The binder covers a patch of ferredoxin:thioredoxin reductase where a helix lies beside several loops, presenting aromatic rings, cysteines, charged side chains and exposed backbone.

Target sequence: MSKTKKEKNIEDTRKFVEMVAKKNAWKLTRDVEFLDSIIDGLNANYNRYGYYSCPCRDGDGVKEEDKDIICPCDYCIPDQEEYGHCYCGLYLTQDFYDSGKETQGIPERRPL

The binder is a nanobody, which starts as: EVQLVESGGGLVQAGGSLRLSCVASGIIYHMTIMAWYRQPPGNERDWVATIMPRVTVYADSVKGRFTVSRDNAKNTLYLQMNSLEPEDTATYYCWDFHNNIWGQGTLVTVSS

Residues are numbered sequentially along each chain, without an antibody numbering scheme. Every mutation is in the binder, and each mutant is compared with the parent, the best design so far. All structures and binding effects here are computed and would need experiments to confirm them.

## Val57Leu

Val57, in the binder's CDR2 loop, rests against target Asp40. Is Val57Leu predicted to strengthen or weaken binding?

It is predicted to weaken it, so the parent stays. The mutant cannot be placed reliably on the target, leaving no contacts to explain the loss.

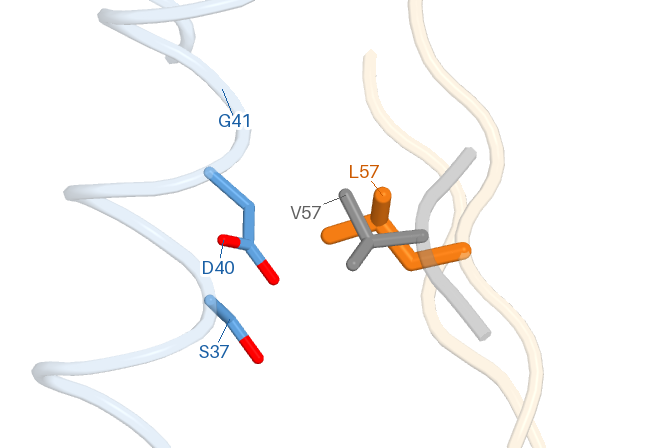
Val57Leu near target Ser37, Asp40 and Gly41, with the old side chain gray, the new one orange and target residues blue. Here and below, any dashes link polar atoms that lie close in one sampled model; the text counts only contacts that most of the models share.

## Ile33Leu

Ile33 in CDR1 touches target Phe34 and Cys56. How would binding shift with Ile33Leu?

It would probably strengthen, and this mutant becomes the parent. Leucine keeps only the Phe34 contact. Binder Phe97 trades target Gly105 for Thr103, and binder Pro53 leaves target Arg57. Moving the side chain's branch outward may improve the fit against the aromatic ring.

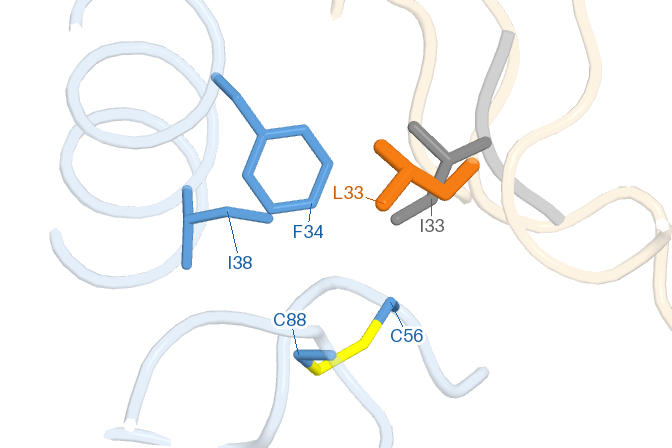
Ile33Leu among target Phe34, Ile38, Cys56 and Cys88.

## Val57Ile

Binder Val57 still lies against target Asp40. Does Val57Ile reduce the binder's hold?

Yes, the predicted hold is reduced, and valine stays. Isoleucine reaches target Ser37 as well, but binder Trp47 leaves target Glu33 and binder Arg54 loses a hydrogen bond to target Tyr49. Those losses may outweigh the local gain.

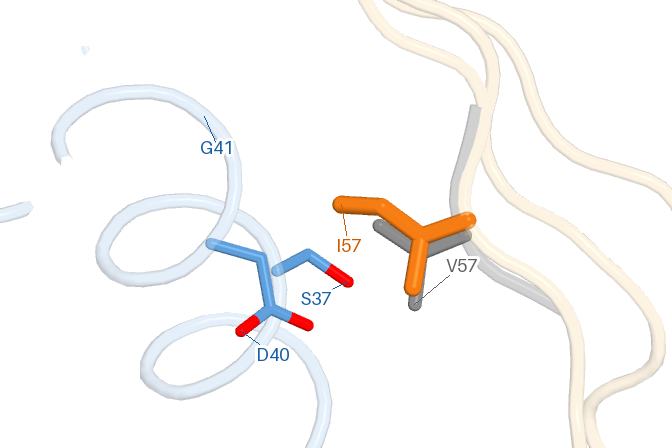
Val57Ile beside target Ser37, Asp40 and Gly41.

## Pro53Ala and His98Tyr

Pro53 in CDR2 touches target Asp58, and His98 in CDR3 touches target Tyr87. Is Pro53Ala with His98Tyr predicted to strengthen or weaken binding?

The pair is predicted to weaken it greatly and is dropped. No dependable bound structure emerges, and neither mutation can be blamed individually.

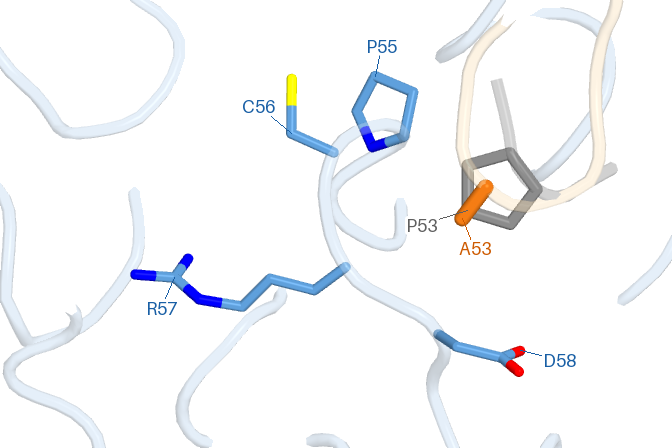
Pro53Ala beside target Pro55, Cys56, Arg57 and Asp58.

## Thr32Val and Phe97Leu

Thr32 in CDR1 hydrogen-bonds to the backbone of target Cys56, while Phe97 in CDR3 sits among target Phe34, Cys88, Thr103 and Gln104. How would binding shift with Thr32Val and Phe97Leu?

It would likely weaken sharply, so the parent stands. The mutant's placement is uncertain. Valine lacks threonine's hydroxyl and leucine lacks the ring, and either loss could matter.

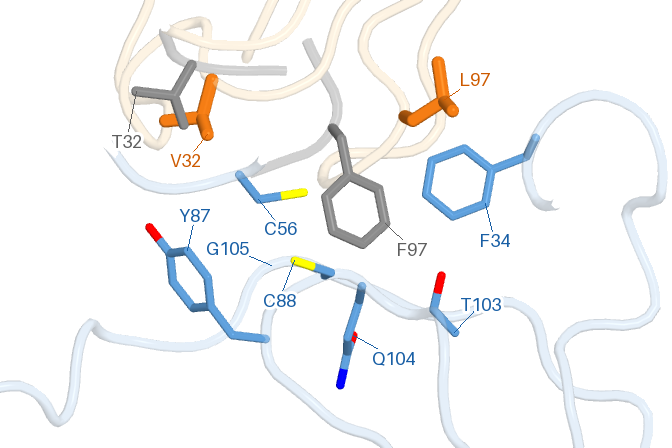
Thr32Val and Phe97Leu with target Phe34, Cys56, Cys88 and Gln104.

## Phe97Leu

Binder Phe97 bridges the target's helix at Phe34 and its loops at Cys88, Thr103 and Gln104. Does Phe97Leu alone loosen the hold?

Yes, the predicted hold is far weaker, and phenylalanine stays. Again the binder has no reliable placement. This mutation suffices for a large loss, perhaps because leucine cannot span the surface that a broad ring covers.

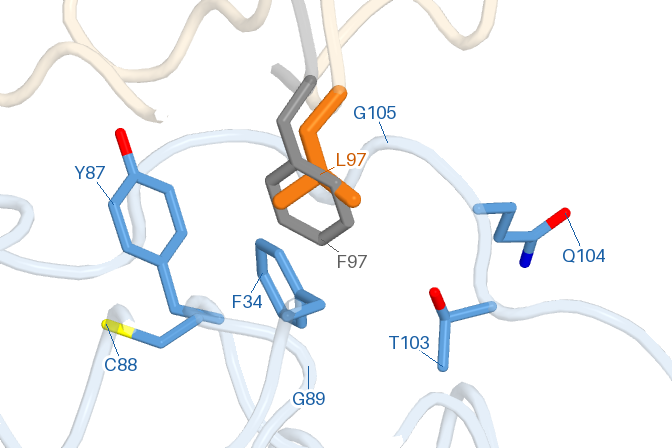
Phe97Leu among target Phe34, Cys88, Thr103 and Gln104.

## Val55Thr and His98Phe

Val55 in CDR2 meets target Gly41 and Ala44, and binder His98 meets target Tyr87. Is Val55Thr with His98Phe predicted to strengthen or weaken binding?

The pair is predicted to strengthen it greatly, and both mutations carry forward. Thr55 keeps only target Gly41, Phe98 lies against target Cys56, Tyr87 and Gly105, and binder Phe97 regains Gly105. Wider nonpolar packing by the new ring is a plausible cause, though the two effects are not separated.

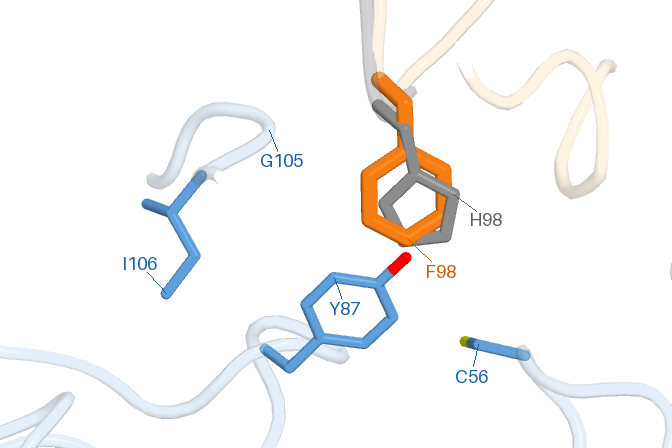
His98Phe beside target Cys56, Tyr87, Gly105 and Ile106.

## Trp95Leu and Phe98Tyr

In CDR3, Trp95 leans on target Phe34, and Phe98 on target Cys56, Tyr87 and Gly105. How would binding respond to Trp95Leu and Phe98Tyr?

It would likely become much weaker, and neither is kept. Leu95 makes no lasting contact, and Tyr98 retains only target Tyr87. Binder Val57 gains target Ser37, but binder Thr32 loses its hydrogen bond and binder Phe97 leaves target Cys88. The smaller leucine, the added hydroxyl or both may disturb the aromatic cluster.

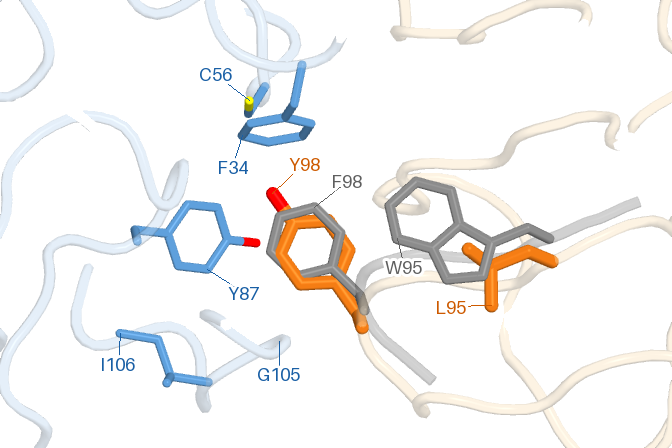
Trp95Leu and Phe98Tyr with target Phe34, Cys56, Tyr87 and Gly105.

## His30Gln and Thr32Glu

In CDR1, His30 grazes target Tyr87 and Glu108, and Thr32 hydrogen-bonds to target Cys56. Do His30Gln and Thr32Glu reduce the hold?

No, the predicted hold is about the same, and the parent remains. Gln30 hydrogen-bonds to target Tyr87, while Glu32 only brushes target Cys56, Arg57, Asp58 and Tyr87. The bond gained may offset the bond lost.

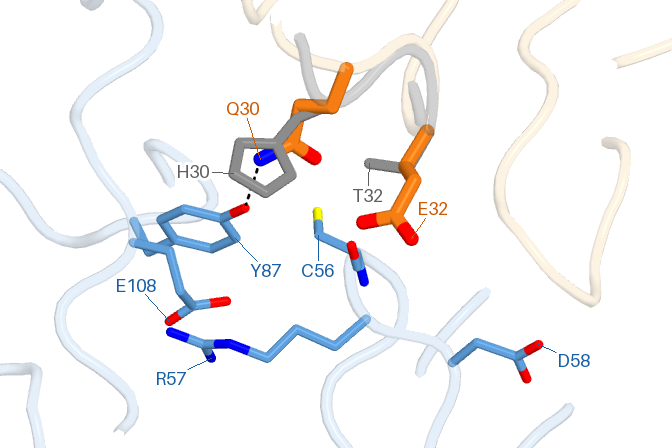
His30Gln and Thr32Glu near target Cys56, Asp58, Tyr87 and Glu108.

## Phe98Ala

Binder Phe98 covers target Cys56, Tyr87 and Gly105. Is Phe98Ala predicted to strengthen or weaken binding?

It is predicted to weaken it severely and is discarded. Alanine forms a backbone-to-backbone hydrogen bond with target Gly105, but the ring's packing disappears, as does binder Thr32's bond to target Cys56. The new bond apparently cannot replace them.

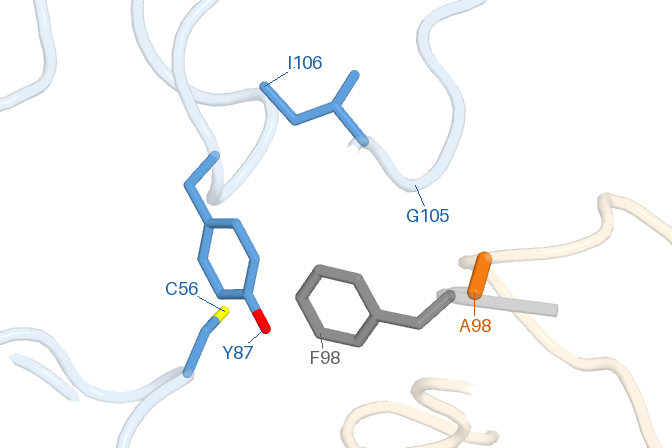
Phe98Ala beside target Cys56, Tyr87 and Gly105.

## Leu33Met and Pro53Val

Binder Leu33 touches target Phe34, and binder Pro53 lies along target Cys56, Arg57 and Asp58. How would binding shift with Leu33Met and Pro53Val?

It would likely weaken, so the parent stays. Both positions keep their partners, binder Met33 and Met52 reach target Ile38, and Val53 adds a backbone hydrogen bond with target Pro55. These gains do not explain the result, though losing proline's rigidity could carry a cost.

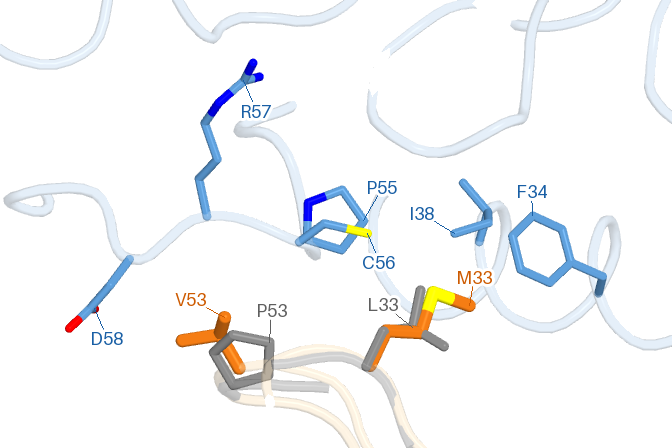
Leu33Met and Pro53Val with target Phe34, Ile38, Pro55 and Cys56.

## Thr32Asn

Binder Thr32 hydrogen-bonds to the backbone of target Cys56. Does Thr32Asn loosen the hold?

No, the predicted hold becomes firmer, making this the new parent. Asparagine keeps the bond, and binder Val57 gains target Ser37. The amide may reach the backbone with better geometry, although the contacts alone do not show this.

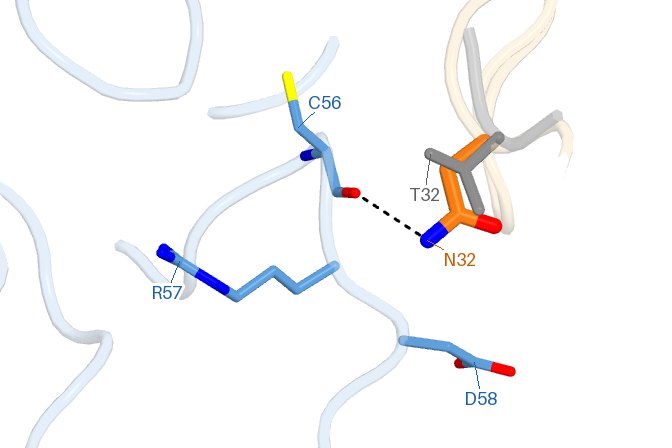
Thr32Asn beside target Cys56, Arg57 and Asp58.

## Leu33Ile and Phe98Leu

Binder Leu33 meets target Phe34, and binder Phe98 now meets target Cys56 and Tyr87. Is Leu33Ile with Phe98Leu predicted to strengthen or weaken binding?

The pair is predicted to weaken it greatly and is dropped. Ile33 adds target Cys56, while Leu98 exchanges the ring's partners for target Cys88 and a backbone bond with Gly105. Binder Asn32, Val57 and Phe97 lose target Cys56, Ser37 and Thr103, respectively. Both mutations may contribute, since one undoes an earlier gain and the other removes a ring.

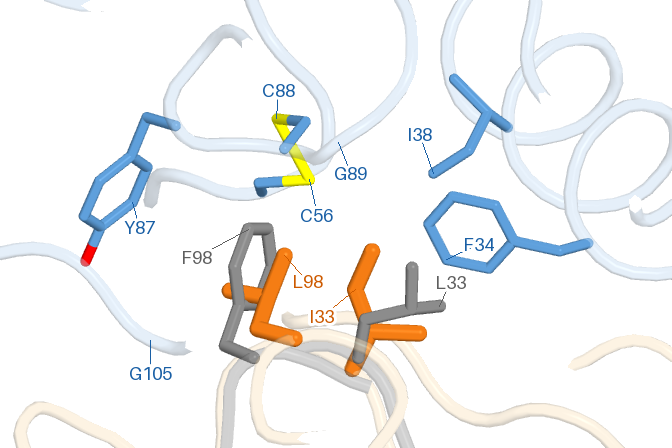
Leu33Ile and Phe98Leu near target Phe34, Cys56, Tyr87 and Cys88, with the old binder laid onto the new pose.

## Tyr29Arg and His30Asn

In CDR1, Tyr29 has no consistent partner, and His30 now hydrogen-bonds to target Tyr87. How would binding shift with Tyr29Arg and His30Asn?

It would probably strengthen, and both join the parent. Asn30 preserves the Tyr87 bond. Arg29 lies along target Ile106 and Pro107, and both it and binder Asn100 hydrogen-bond to the backbone of target Gly105. Arginine's reach may help secure this loop, but neither mutation is tested alone.

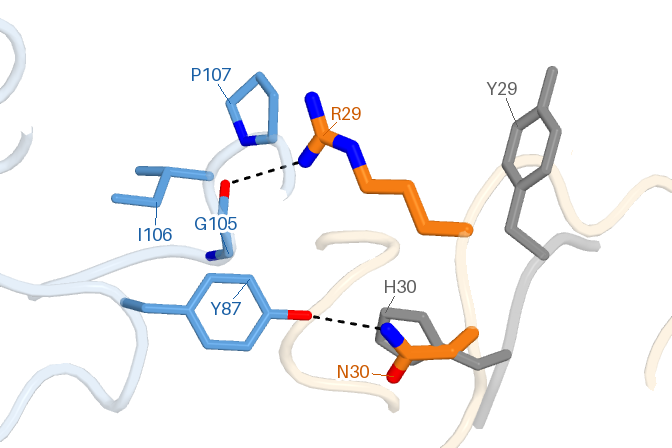
Tyr29Arg and His30Asn with target Tyr87, Gly105, Ile106 and Pro107.

## Asn32Leu and Leu33Gln

Binder Asn32 bonds to the backbone of target Cys56, and binder Leu33 rests on target Phe34. Do Asn32Leu and Leu33Gln reduce the hold?

Yes, the predicted hold falls sharply, and neither is kept. Leu32 merely skims target Cys56 and Arg57, as Gln33 does target Phe34, Ile38 and Cys56. Binder Arg29 loses target Gly105 and Ile106, and binder Phe97 loses target Thr103. Swapping polar and nonpolar character probably mismatches both sites.

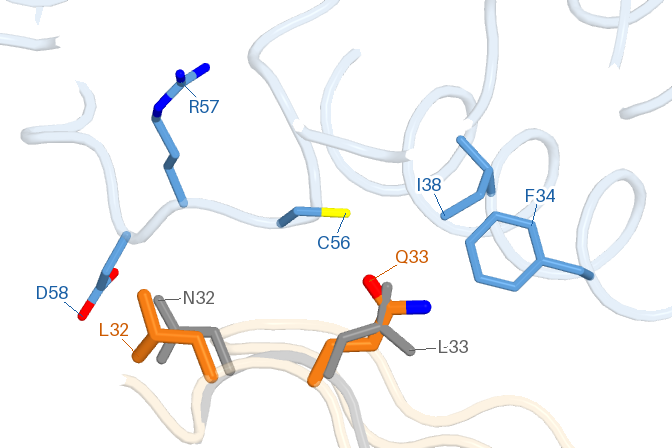
Asn32Leu and Leu33Gln near target Phe34, Ile38, Cys56 and Arg57.

## Val57Tyr

Binder Val57 touches target Asp40. Is Val57Tyr predicted to strengthen or weaken binding?

Neither; predicted binding stays about the same, and valine remains. Tyrosine spreads over target Asp36, Ser37 and Asp40 without evident benefit. Since this large ring is tolerated, size alone seems unlikely to explain the losses with leucine and isoleucine.

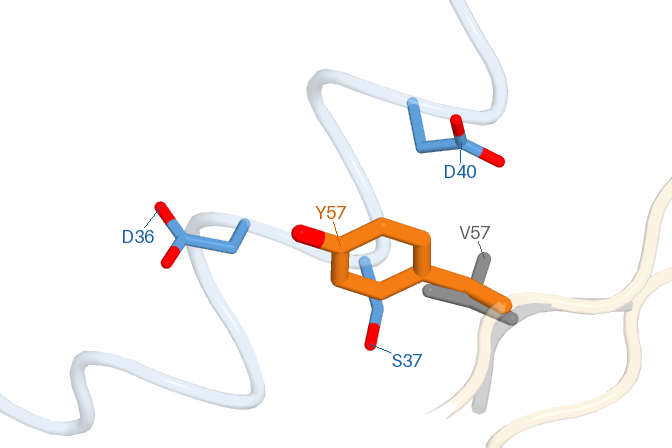
Val57Tyr beside target Asp36, Ser37 and Asp40.

## Asn32Leu

Binder Asn32 still hydrogen-bonds to target Cys56. How would binding shift with Asn32Leu alone?

It would likely weaken, so asparagine stays. Leucine's side chain cannot make the bond and only grazes target Cys56 and Tyr87. Binder Arg29 loses target Gly105 and Ile106, and binder Asn30 loses its bond to target Tyr87, suggesting that Asn32 helps position CDR1. The larger loss with Leu33Gln included implies that glutamine adds its own cost.

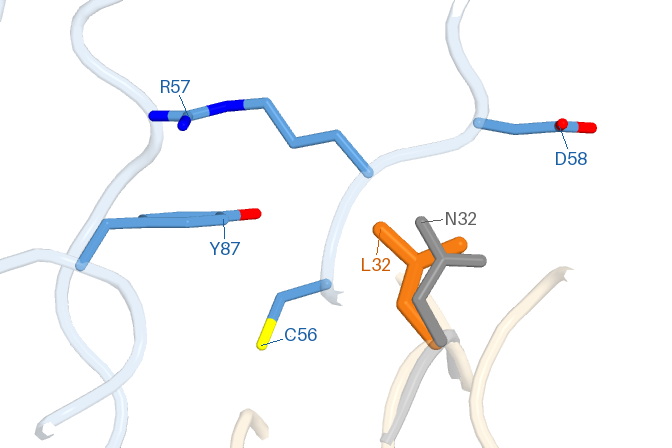
Asn32Leu beside target Cys56, Arg57, Asp58 and Tyr87.

## What the target favors

The best design carries Tyr29Arg, His30Asn, Thr32Asn, Ile33Leu, Val55Thr and His98Phe. It is predicted to bind far better than the starting nanobody, with a confidently modelled interface.

Final sequence: EVQLVESGGGLVQAGGSLRLSCVASGIIRNMNLMAWYRQPPGNERDWVATIMPRTTVYADSVKGRFTVSRDNAKNTLYLQMNSLEPEDTATYYCWDFFNNIWGQGTLVTVSS

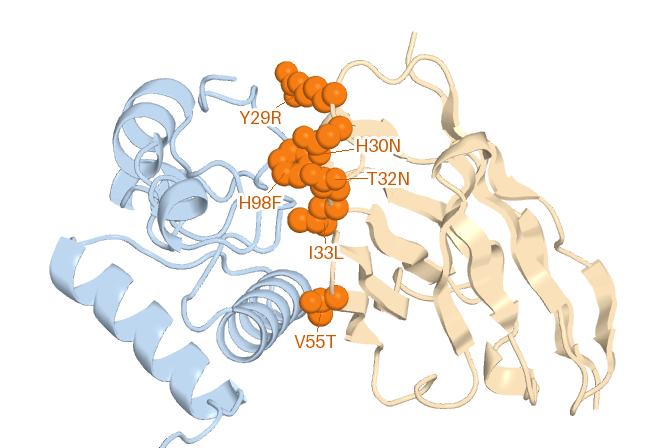
The final complex, with the target pale blue, the binder pale orange and side chains that differ from the start as orange spheres.

The predictions favor a nonpolar, largely aromatic core. Binder Leu33, Trp95 and Phe97 gather around target Phe34, while binder Phe98 covers target Cys56 and Tyr87. Single mutations support phenylalanine at 97 and 98, and leucine over isoleucine at 33. The case for Trp95 rests on a double mutant.

Around this core, they favor hydrogen-bonding side chains in CDR1: Asn32 for the backbone of target Cys56 and, as a pair, Arg29 and Asn30 for target Gly105 and Tyr87. In CDR2, Thr50 hydrogen-bonds to target Ser37 and Arg54 forms a salt bridge with target Asp58, though neither is varied. Binder Pro53 and Thr55 are supported only by paired changes.

The predictions argue against small or aliphatic replacements for the CDR3 rings, leucine at binder position 32, glutamine at 33, and leucine or isoleucine at 57, where valine and tyrosine fare about equally. Extra contacts alone do not reliably improve predicted binding, so each side chain is best chosen for the shape and polarity of the surface it meets.